# Editing a nanobody against a DUF2513 domain-containing protein from Bacillota

Target sequence: MGQLHIKGRILQLINENKALWDYEVADKILVEYNLTSDYWKKTVRVTLTDLYSSGLIESLEEKLDDGKHFEQDKILFKFAMTGFGLSRMRDTALL

Starting nanobody, numbered sequentially along the chain: DVQLVESGGGVVQPGGSLRLSCVASGYDISRYMIGWYRQAPGKEREKVAHINSGGNIFYADSAKGRFTISRDESKNTVYLQMNSLRPEDTAAYYCRAIDLKERSMYWGQGTLVTVSS

Predicted structure:
């Protein structure tokens, strides 16, 4: 059985944990998928941006990165599922 | 390089209405998540509402049913229509733009709203 595509797994992780910071999502995905490069960190961040723009997730909190996670003075988001996002997860069998 | 200018604040009686404007320059507002925040004296700044680049809107519980956020791309402006104002809505109101792709954040200077008899 192959692994779930990263986009679908990101939705599951956010749902299972109620809300996650973008760096928490990246950390979990990189560990779970055994990925180590900055390419995959960027891929997770781009994927989160796409999910947000599509209305599947929403930002509950924002803070500036102090340099510990991605890049100093860039904004970090704490994401949660929207009702639309949960509906789409059901429709695509991610629940 | 994004600059945000708020306007529309003022003094209004309880039950009154105000419309705040946030005019952006330097970039097209359709690229950003733009939100309104407020800070009452002695309190932390809190989110009131936002509209993302795709047009999806979120309201804080304190704003639901009374406030409406909208945008006019032709004027590069985001509005906050505030109805049924209460004394507890008294605060400095700030516009904030976030570029999700670049992960950058910009604040306006604020506009004061006072709700009192």
């Amino acid at each position: 059985m192959g692994q779930l595509h990263i986009k679908g797994r990101i939705l599951q992780l956010i749902n299972e944990n109620k809300a996650l910071w973008d760096y928490e999502v990246a950390d979990k995905i990189l560990v779970e998928y055994n990925l180590t490069s900055d390419y995959w960190k960027k891929t997770v961040r781009v994927t989160l941006t796409d999910l947000y723009s599509s209305g599947l997730i929403e930002s509950l909190e924002e803070k500036l990165d102090d340099g510990k996670h991605f890049e100093q003075d860039k904004i970090l988001f704490k994401f949660a599922m929207t009702g639309f996002g949960l509906s789409r997860m059901r429709d695509t069998a991610l629940l | 390089d994004v600059q945000l200018v708020e306007s529309g604040g003022g003094v209004v009686q309880p039950g009154g209405s105000l419309r705040l404007s946030c005019v952006a320059s330097g970039y097209d507002i359709s690229r950003y998540m733009i939100g309104w925040y407020r800070q009452a004296p002695g309190k932390e700044r809190e989110k009131v509402a936002h509209i993302n680049s795709g047009g999806n809107i979120f309201y804080a519980d304190s704003a639901k049913g009374r406030f409406t956020i909208s945008r006019d791309e032709s004027k590069n402006t985001v509005y906050l229509q505030m109805n049924s104002l209460r004394p507890e809505d008294t605060a400095a109101y700030y516009c904030r733009a976030i570029d999700l792709k670049e992960r950058s954040m910009y604040w306006g200077q604020g506009t004061l709203v006072t709700v009192s008899s």

Every structure and outcome here is a prediction, and none rests on a binding measurement.

## 1. What do S53G and R103K do to the starting nanobody?

Predicted affinity stays about level. S53G removes a small side chain from CDR2, while R103K keeps a positive charge in CDR3. Neither design has a reliable pose on the target, so the starting sequence remains the template, the best design so far.

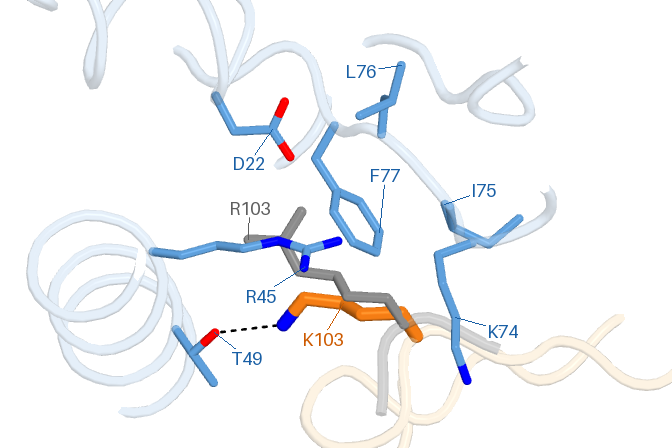
R103K near target R45, T49 and K74, with the old side chain in gray, the new one in orange and target residues in blue. Only one of the repeated predictions is pictured each time, with dashes for its possible hydrogen bonds; a bond that most other predictions lack is treated as absent in the text.

## 2. How does I98V fare with R103H?

This pair of CDR3 edits is computed to be unfavorable. Valine is one carbon smaller than isoleucine, and histidine replaces arginine with a mostly neutral ring. With no dependable pose, contacts cannot explain the decline, and the mutant is dropped.

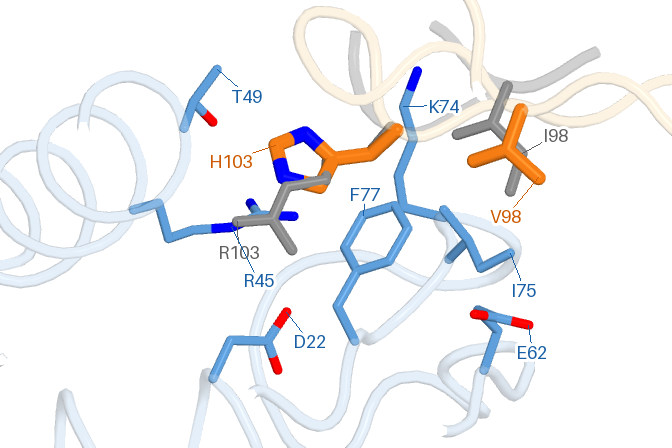
R103H and I98V with target R45, E62, I75 and F77.

## 3. What happens when L100F joins R103K?

The predicted effect is roughly neutral. CDR3 gains an aromatic ring and keeps its charge, but its placement is still uncertain. The template is unchanged.

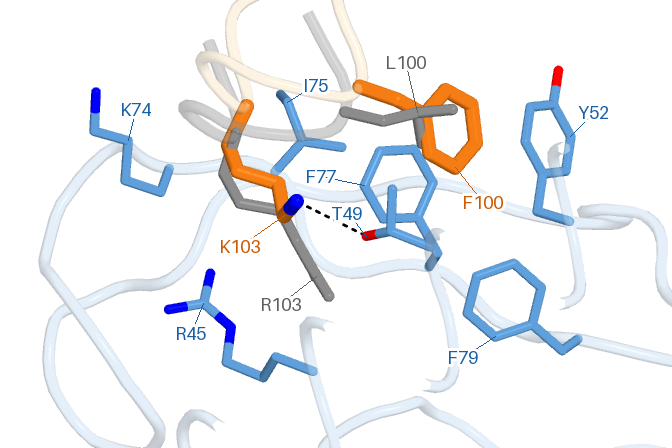
R103K and L100F with target R45, T49, Y52 and F77.

## 4. What about L100F with R103S?

Predicted affinity falls, and the mutant is discarded. It differs from the previous one only at binder position 103, so serine appears to serve less well there than lysine. No trustworthy pose shows why.

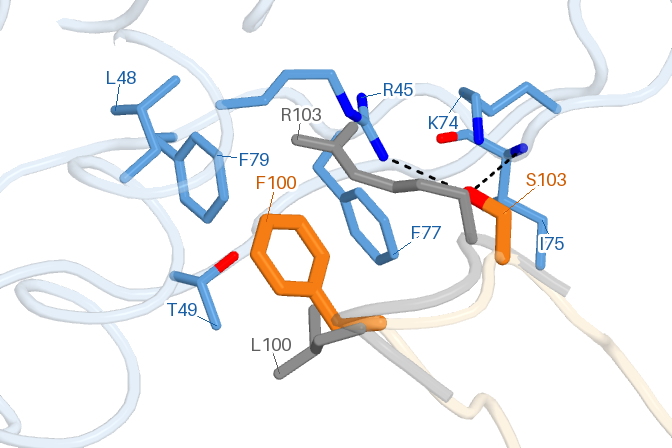
R103S and L100F with target R45, T49 and F77.

## 5. Where do N56Y, E102Q and R103E lead?

Their predicted effect is negative. CDR2 gains a ring, while CDR3 loses a positive charge and has its negative charge moved along by one residue. The binding mode remains unresolved, so the cause is unclear and the template stays.

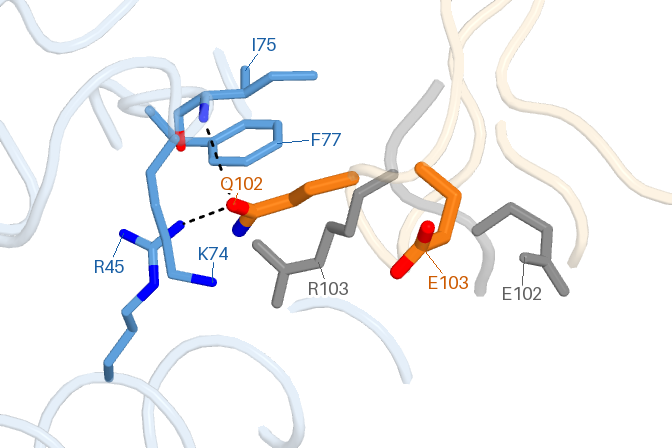
R103E and E102Q near target R45 and K74, with the old binder laid onto the new pose.

## 6. What comes of R96K with R103Y?

Predicted affinity rises, and this mutant becomes the template. A well-defined pose now appears, with both CDR3 edits in the interface. Binder K96 forms a salt bridge with target E62. Binder Y103 rests against target R45, T49 and K74, and its backbone hydrogen-bonds to that of target I75.

A neutral ring plausibly suits this patch because it can cover the hydrocarbon stems of arginine and lysine without repelling their charged tips. The edits arrive together, however, so neither can claim the gain alone.

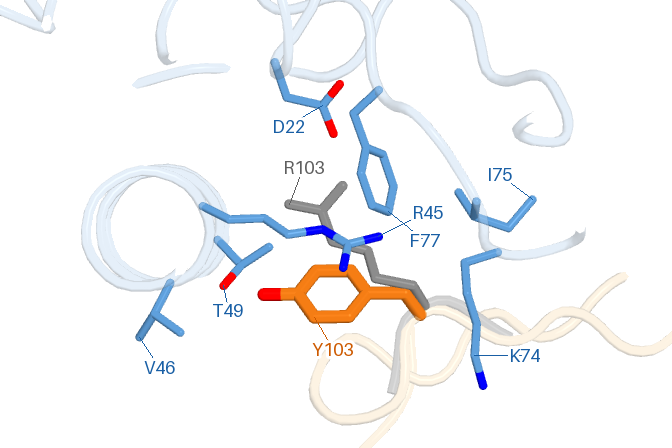
R103Y with target R45, T49, K74 and I75.

## 7. What is the effect of N52M, S53D and M105W?

The trio is computed to be strongly unfavorable and is dropped. In the template's CDR2, N52 lies against target Y52 and hydrogen-bonds to its backbone, while S53 only grazes target S53. In CDR3, M105 contacts target L64 and I75.

The mutant has no reliable pose. Methionine cannot reproduce asparagine's hydrogen bond, aspartate adds a charge and tryptophan needs much more room, so any of them might contribute.

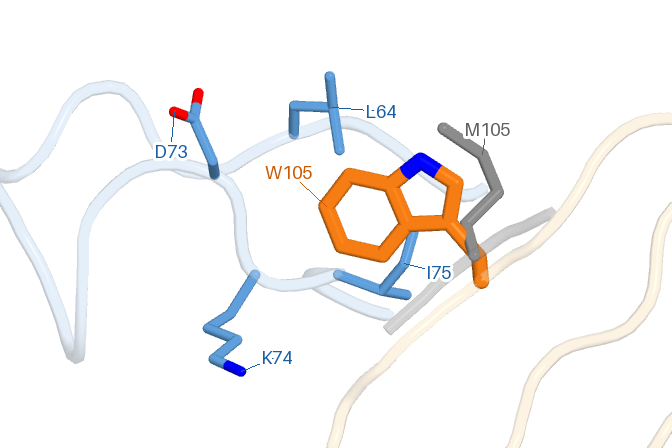
M105W near target L64 and I75, with the mutant laid onto the template's pose.

## 8. How do S53I and Y103I work together?

Predicted affinity falls sharply, so the template stands. The pose is no longer well defined. Binder S53 has little contact to lose, whereas Y103 spans three target side chains, which makes the loss of its flat ring the likelier cause.

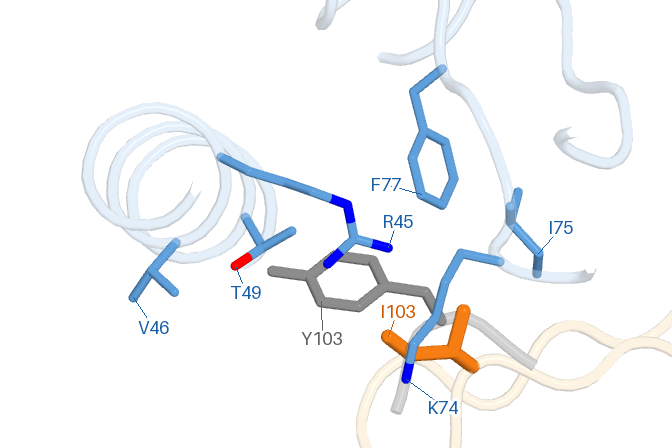
Y103I with target R45, T49 and K74.

## 9. What if M33F is paired with Y103L?

The predicted effect is strongly negative, and neither edit is kept. In the template, M33 of CDR1 leans on target Y52; in the mutant, placement becomes uncertain altogether. Leucine may be a poor substitute for the Y103 ring, though a rigid phenylalanine at binder position 33 could also be responsible.

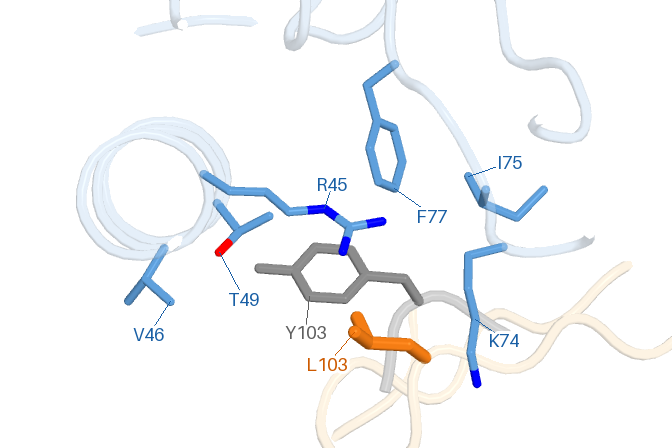
Y103L near target R45, T49 and K74, with the mutant laid onto the template's pose.

## 10. What do M33I, N52F and M105L change?

Predicted affinity hardly moves. Binder I33 keeps the contact with target Y52. Binder F52 gives up asparagine's hydrogen bond but covers target Y52 and G55, and L105 keeps target I75 while exchanging L64 for E62.

Nearby, the framework's K47 switches its salt bridge from target E62 to E58, and its Y37 loses a hydrogen bond to E62. Binder I98 gains contact with target Y52. Gains and losses seem to cancel, and the template is retained.

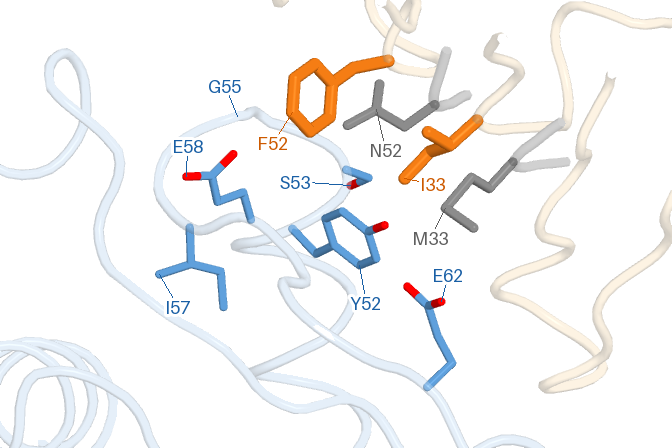
N52F and M33I with target Y52, G55 and E58.

## 11. How does CDR3 respond to E102P and S104N?

These edits are computed to be highly unfavorable and are set aside. In the template, the backbone of E102 hydrogen-bonds to target K74, and S104 just brushes target I75. The mutant cannot be placed reliably. Proline restricts the backbone and lacks an amide hydrogen, so it may disturb the stretch carrying Y103, although S104N is not cleared.

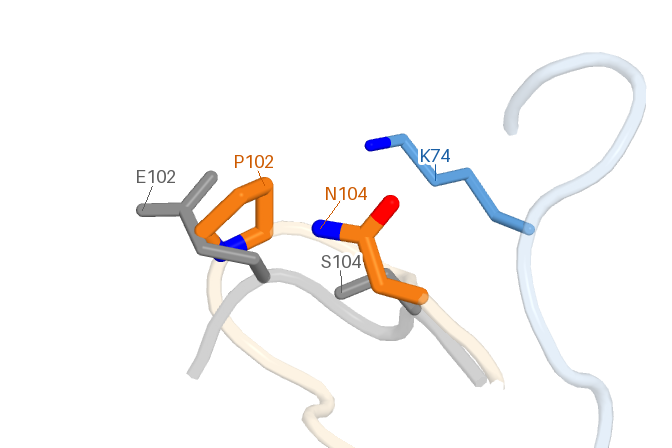
E102P and S104N near target K74, with the mutant laid onto the template's pose.

## 12. What does M33I do alongside S53I?

The predicted effect is positive, and both edits enter the template. Binder I33 sits against target Y52 as methionine did. Binder I53 makes no lasting contact, and binder N56 loses a hydrogen bond to the backbone of target S53.

These contacts do not explain the gain, though stiffer, branched side chains might steady the loops. That S53I is tolerated here strengthens the case against Y103I in mutant 8.

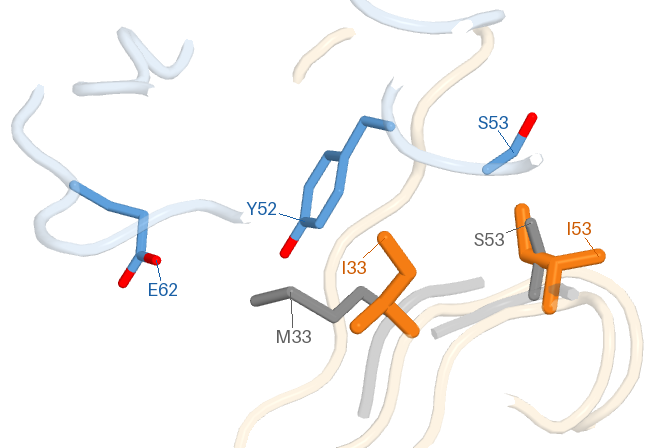
M33I and S53I with target Y52 and S53.

## 13. What follows from N56S and Y103W?

Predicted affinity falls steeply, and the mutant is dropped with no clear pose. In the template, N56 only skims target S53, S54 and G55, so suspicion rests mainly on Y103W. Tryptophan's larger ring may not fit where tyrosine does, suggesting that aromatic character alone is not enough.

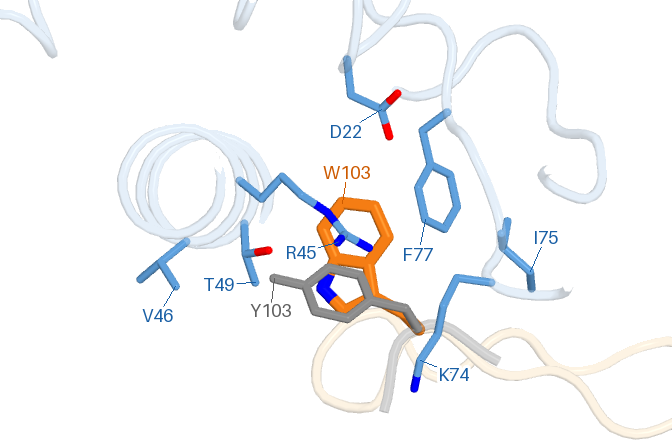
Y103W with target R45, T49 and K74.

## 14. How do I33T and I98T compare with the template?

They are computed to be unfavorable and are not carried forward. Binder T33 scarcely reaches target Y52. Binder T98 keeps target I75 and F77 but loses E62, and a new contact between binder N56 and target G55 does not make up the difference. Threonine is branched like isoleucine but smaller and more polar, so it probably covers these nonpolar surfaces less well.

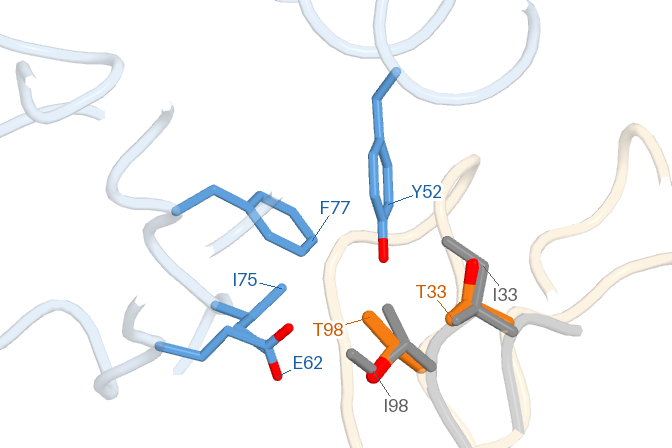
I98T and I33T with target Y52, I75 and F77.

## 15. What happens with N52F, G54S and M105L?

Predicted affinity rises, making this the new template. Binder F52 again trades a hydrogen bond for coverage of target Y52 and G55, and L105 lies against target E62 and I75. Binder G54 had only grazed target S53, but its serine replacement hydrogen-bonds to the backbones of target S53 and S54. Binder I53 and N56 also gain bonds to that backbone, while binder Y37, K47 and I98 lose their contacts with target E62.

N52F and M105L appeared in mutant 10 without a gain. This design differs from that one only by I53 and S54, suggesting that together they seat CDR2 better against the end of the target helix.

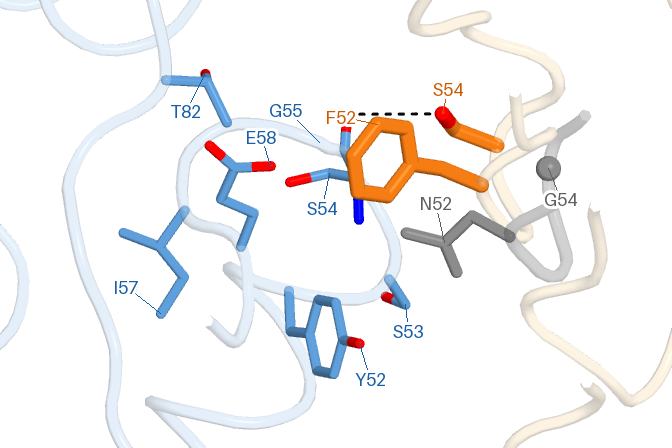
N52F and G54S with target Y52, S53, S54 and G55.

## 16. What do D28T and N56V bring?

The pair is computed to be favorable and joins the template. In CDR1, neither D28 nor T28 holds a steady contact. In CDR2, V56 gives up asparagine's hydrogen bond to the backbone of target S54 and settles against target F84. This nonpolar contact is the visible explanation, though removing the charge at binder position 28 may also matter.

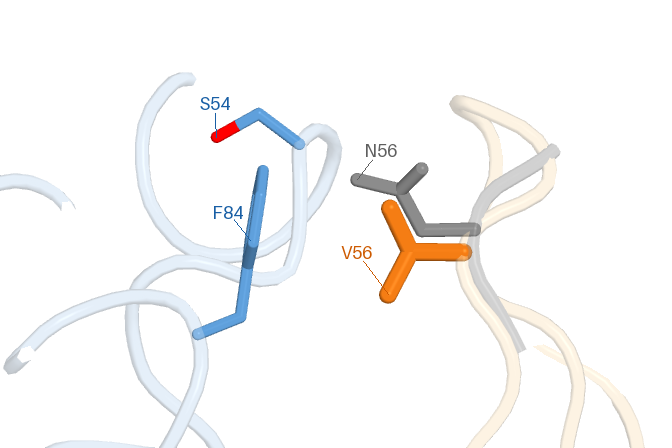
N56V with target S54 and F84.

## 17. What is the result of I33F, F52E and S54Y?

The predicted effect is severely negative, so the template stays. Binder F33 and E52 both make only glancing contact with target Y52. Binder Y54 touches target G55 but lacks serine's hydrogen bonds. Binder I53 loses its backbone bond too, and binder K47 lets go of target E58 and S59.

Glutamate probably suits this site poorly, since it replaces a ring that lay against the acidic target E58, but the three effects cannot be separated.

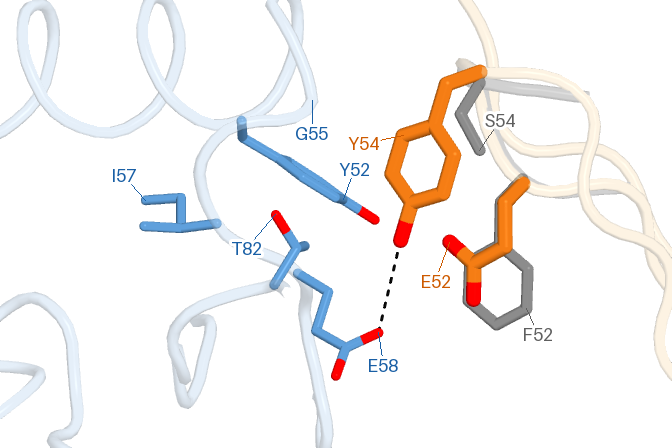
F52E and S54Y near target Y52, G55 and E58, with the old binder laid onto the new pose.

## 18. How does V56I fare with Y103T?

Predicted affinity falls a long way, and the mutant is discarded. Binder I56 still meets target F84. Binder T103 keeps target K74 and the backbone bond to I75 but no longer reaches R45 or T49, and binder E102 loses its salt bridge with K74. The losses cluster around Y103T, pointing to the missing ring.

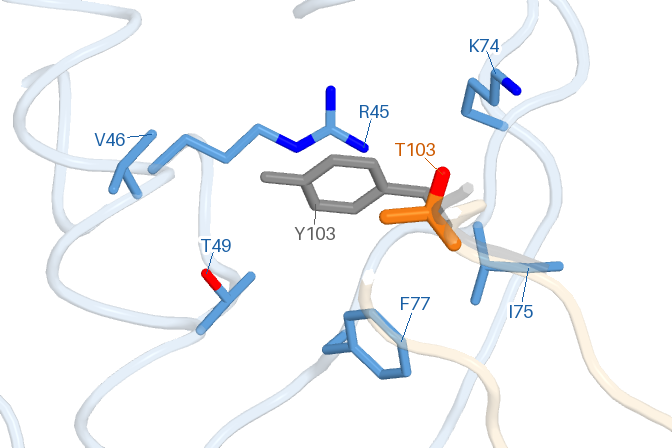
Y103T with target R45, T49, K74 and I75.

## 19. What about V56Y with Y103E?

This combination is computed to be strongly unfavorable and is not kept. Binder Y56 retains target F84, and E103 stays against K74 while forming a salt bridge with R45. However, E103 loses target T49 and the backbone bond to I75. Binder E102 loses both its bonds to K74, and L105 slips off I75. One new charge pair apparently cannot replace a well-seated CDR3, though V56Y may share the cost.

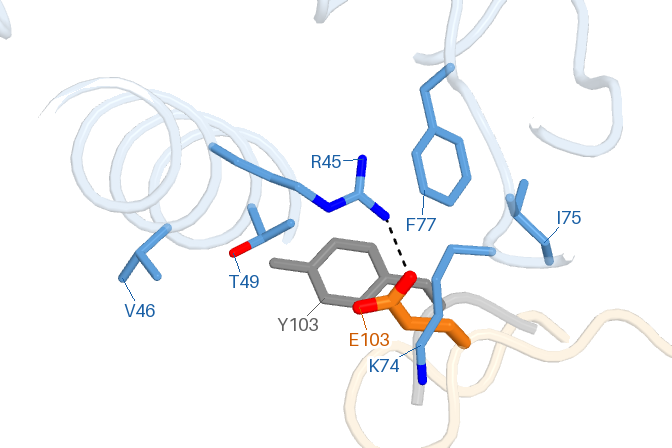
Y103E with target R45, T49, K74 and I75.

## What does this target want from a binder?

The best design is mutant 16, carrying D28T, M33I, N52F, S53I, G54S, N56V, R96K, R103Y and M105L. Its predicted binding is far better than that of the starting nanobody, and its interface is modelled with confidence.

Final sequence: DVQLVESGGGVVQPGGSLRLSCVASGYTISRYIIGWYRQAPGKEREKVAHIFISGVIFYADSAKGRFTISRDESKNTVYLQMNSLRPEDTAAYYCKAIDLKEYSLYWGQGTLVTVSS

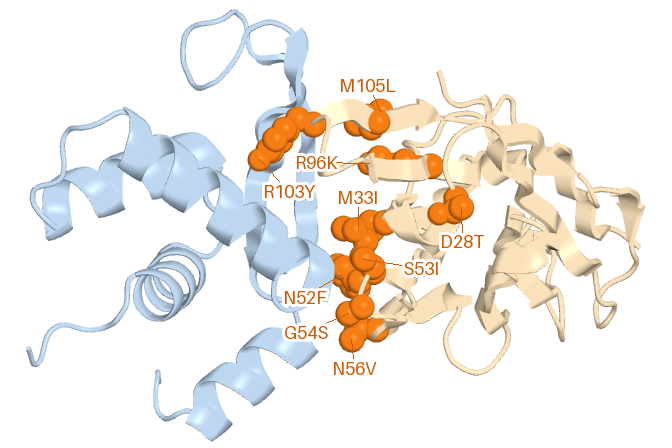
The final complex, with the target in pale blue, the binder in pale orange and side chains that differ from the start as orange spheres.

In CDR3, the predictions favor tyrosine at 103, covering target R45, T49 and K74 with its backbone bonded to I75. Beside it, E102 pairs with target K74. Binder lysines at 96 and 47 meet target E62 and E58.

Much of the rest is nonpolar. Binder I33, F52, I98 and L100 gather around target Y52, with the last two also reaching F77. Binder L105 covers target I75, and V56 meets F84. In CDR2, I53 and a small serine at 54 accompany hydrogen bonds to the target backbone at S53 and S54.

The predictions argue most consistently against replacing Y103 with aliphatic, small, acidic or larger aromatic side chains. They also disfavor proline at binder position 102, threonine at 33 and 98, phenylalanine at 33, glutamate at 52 and tyrosine at 54. Each was tried alongside other edits, so these warnings remain inferences.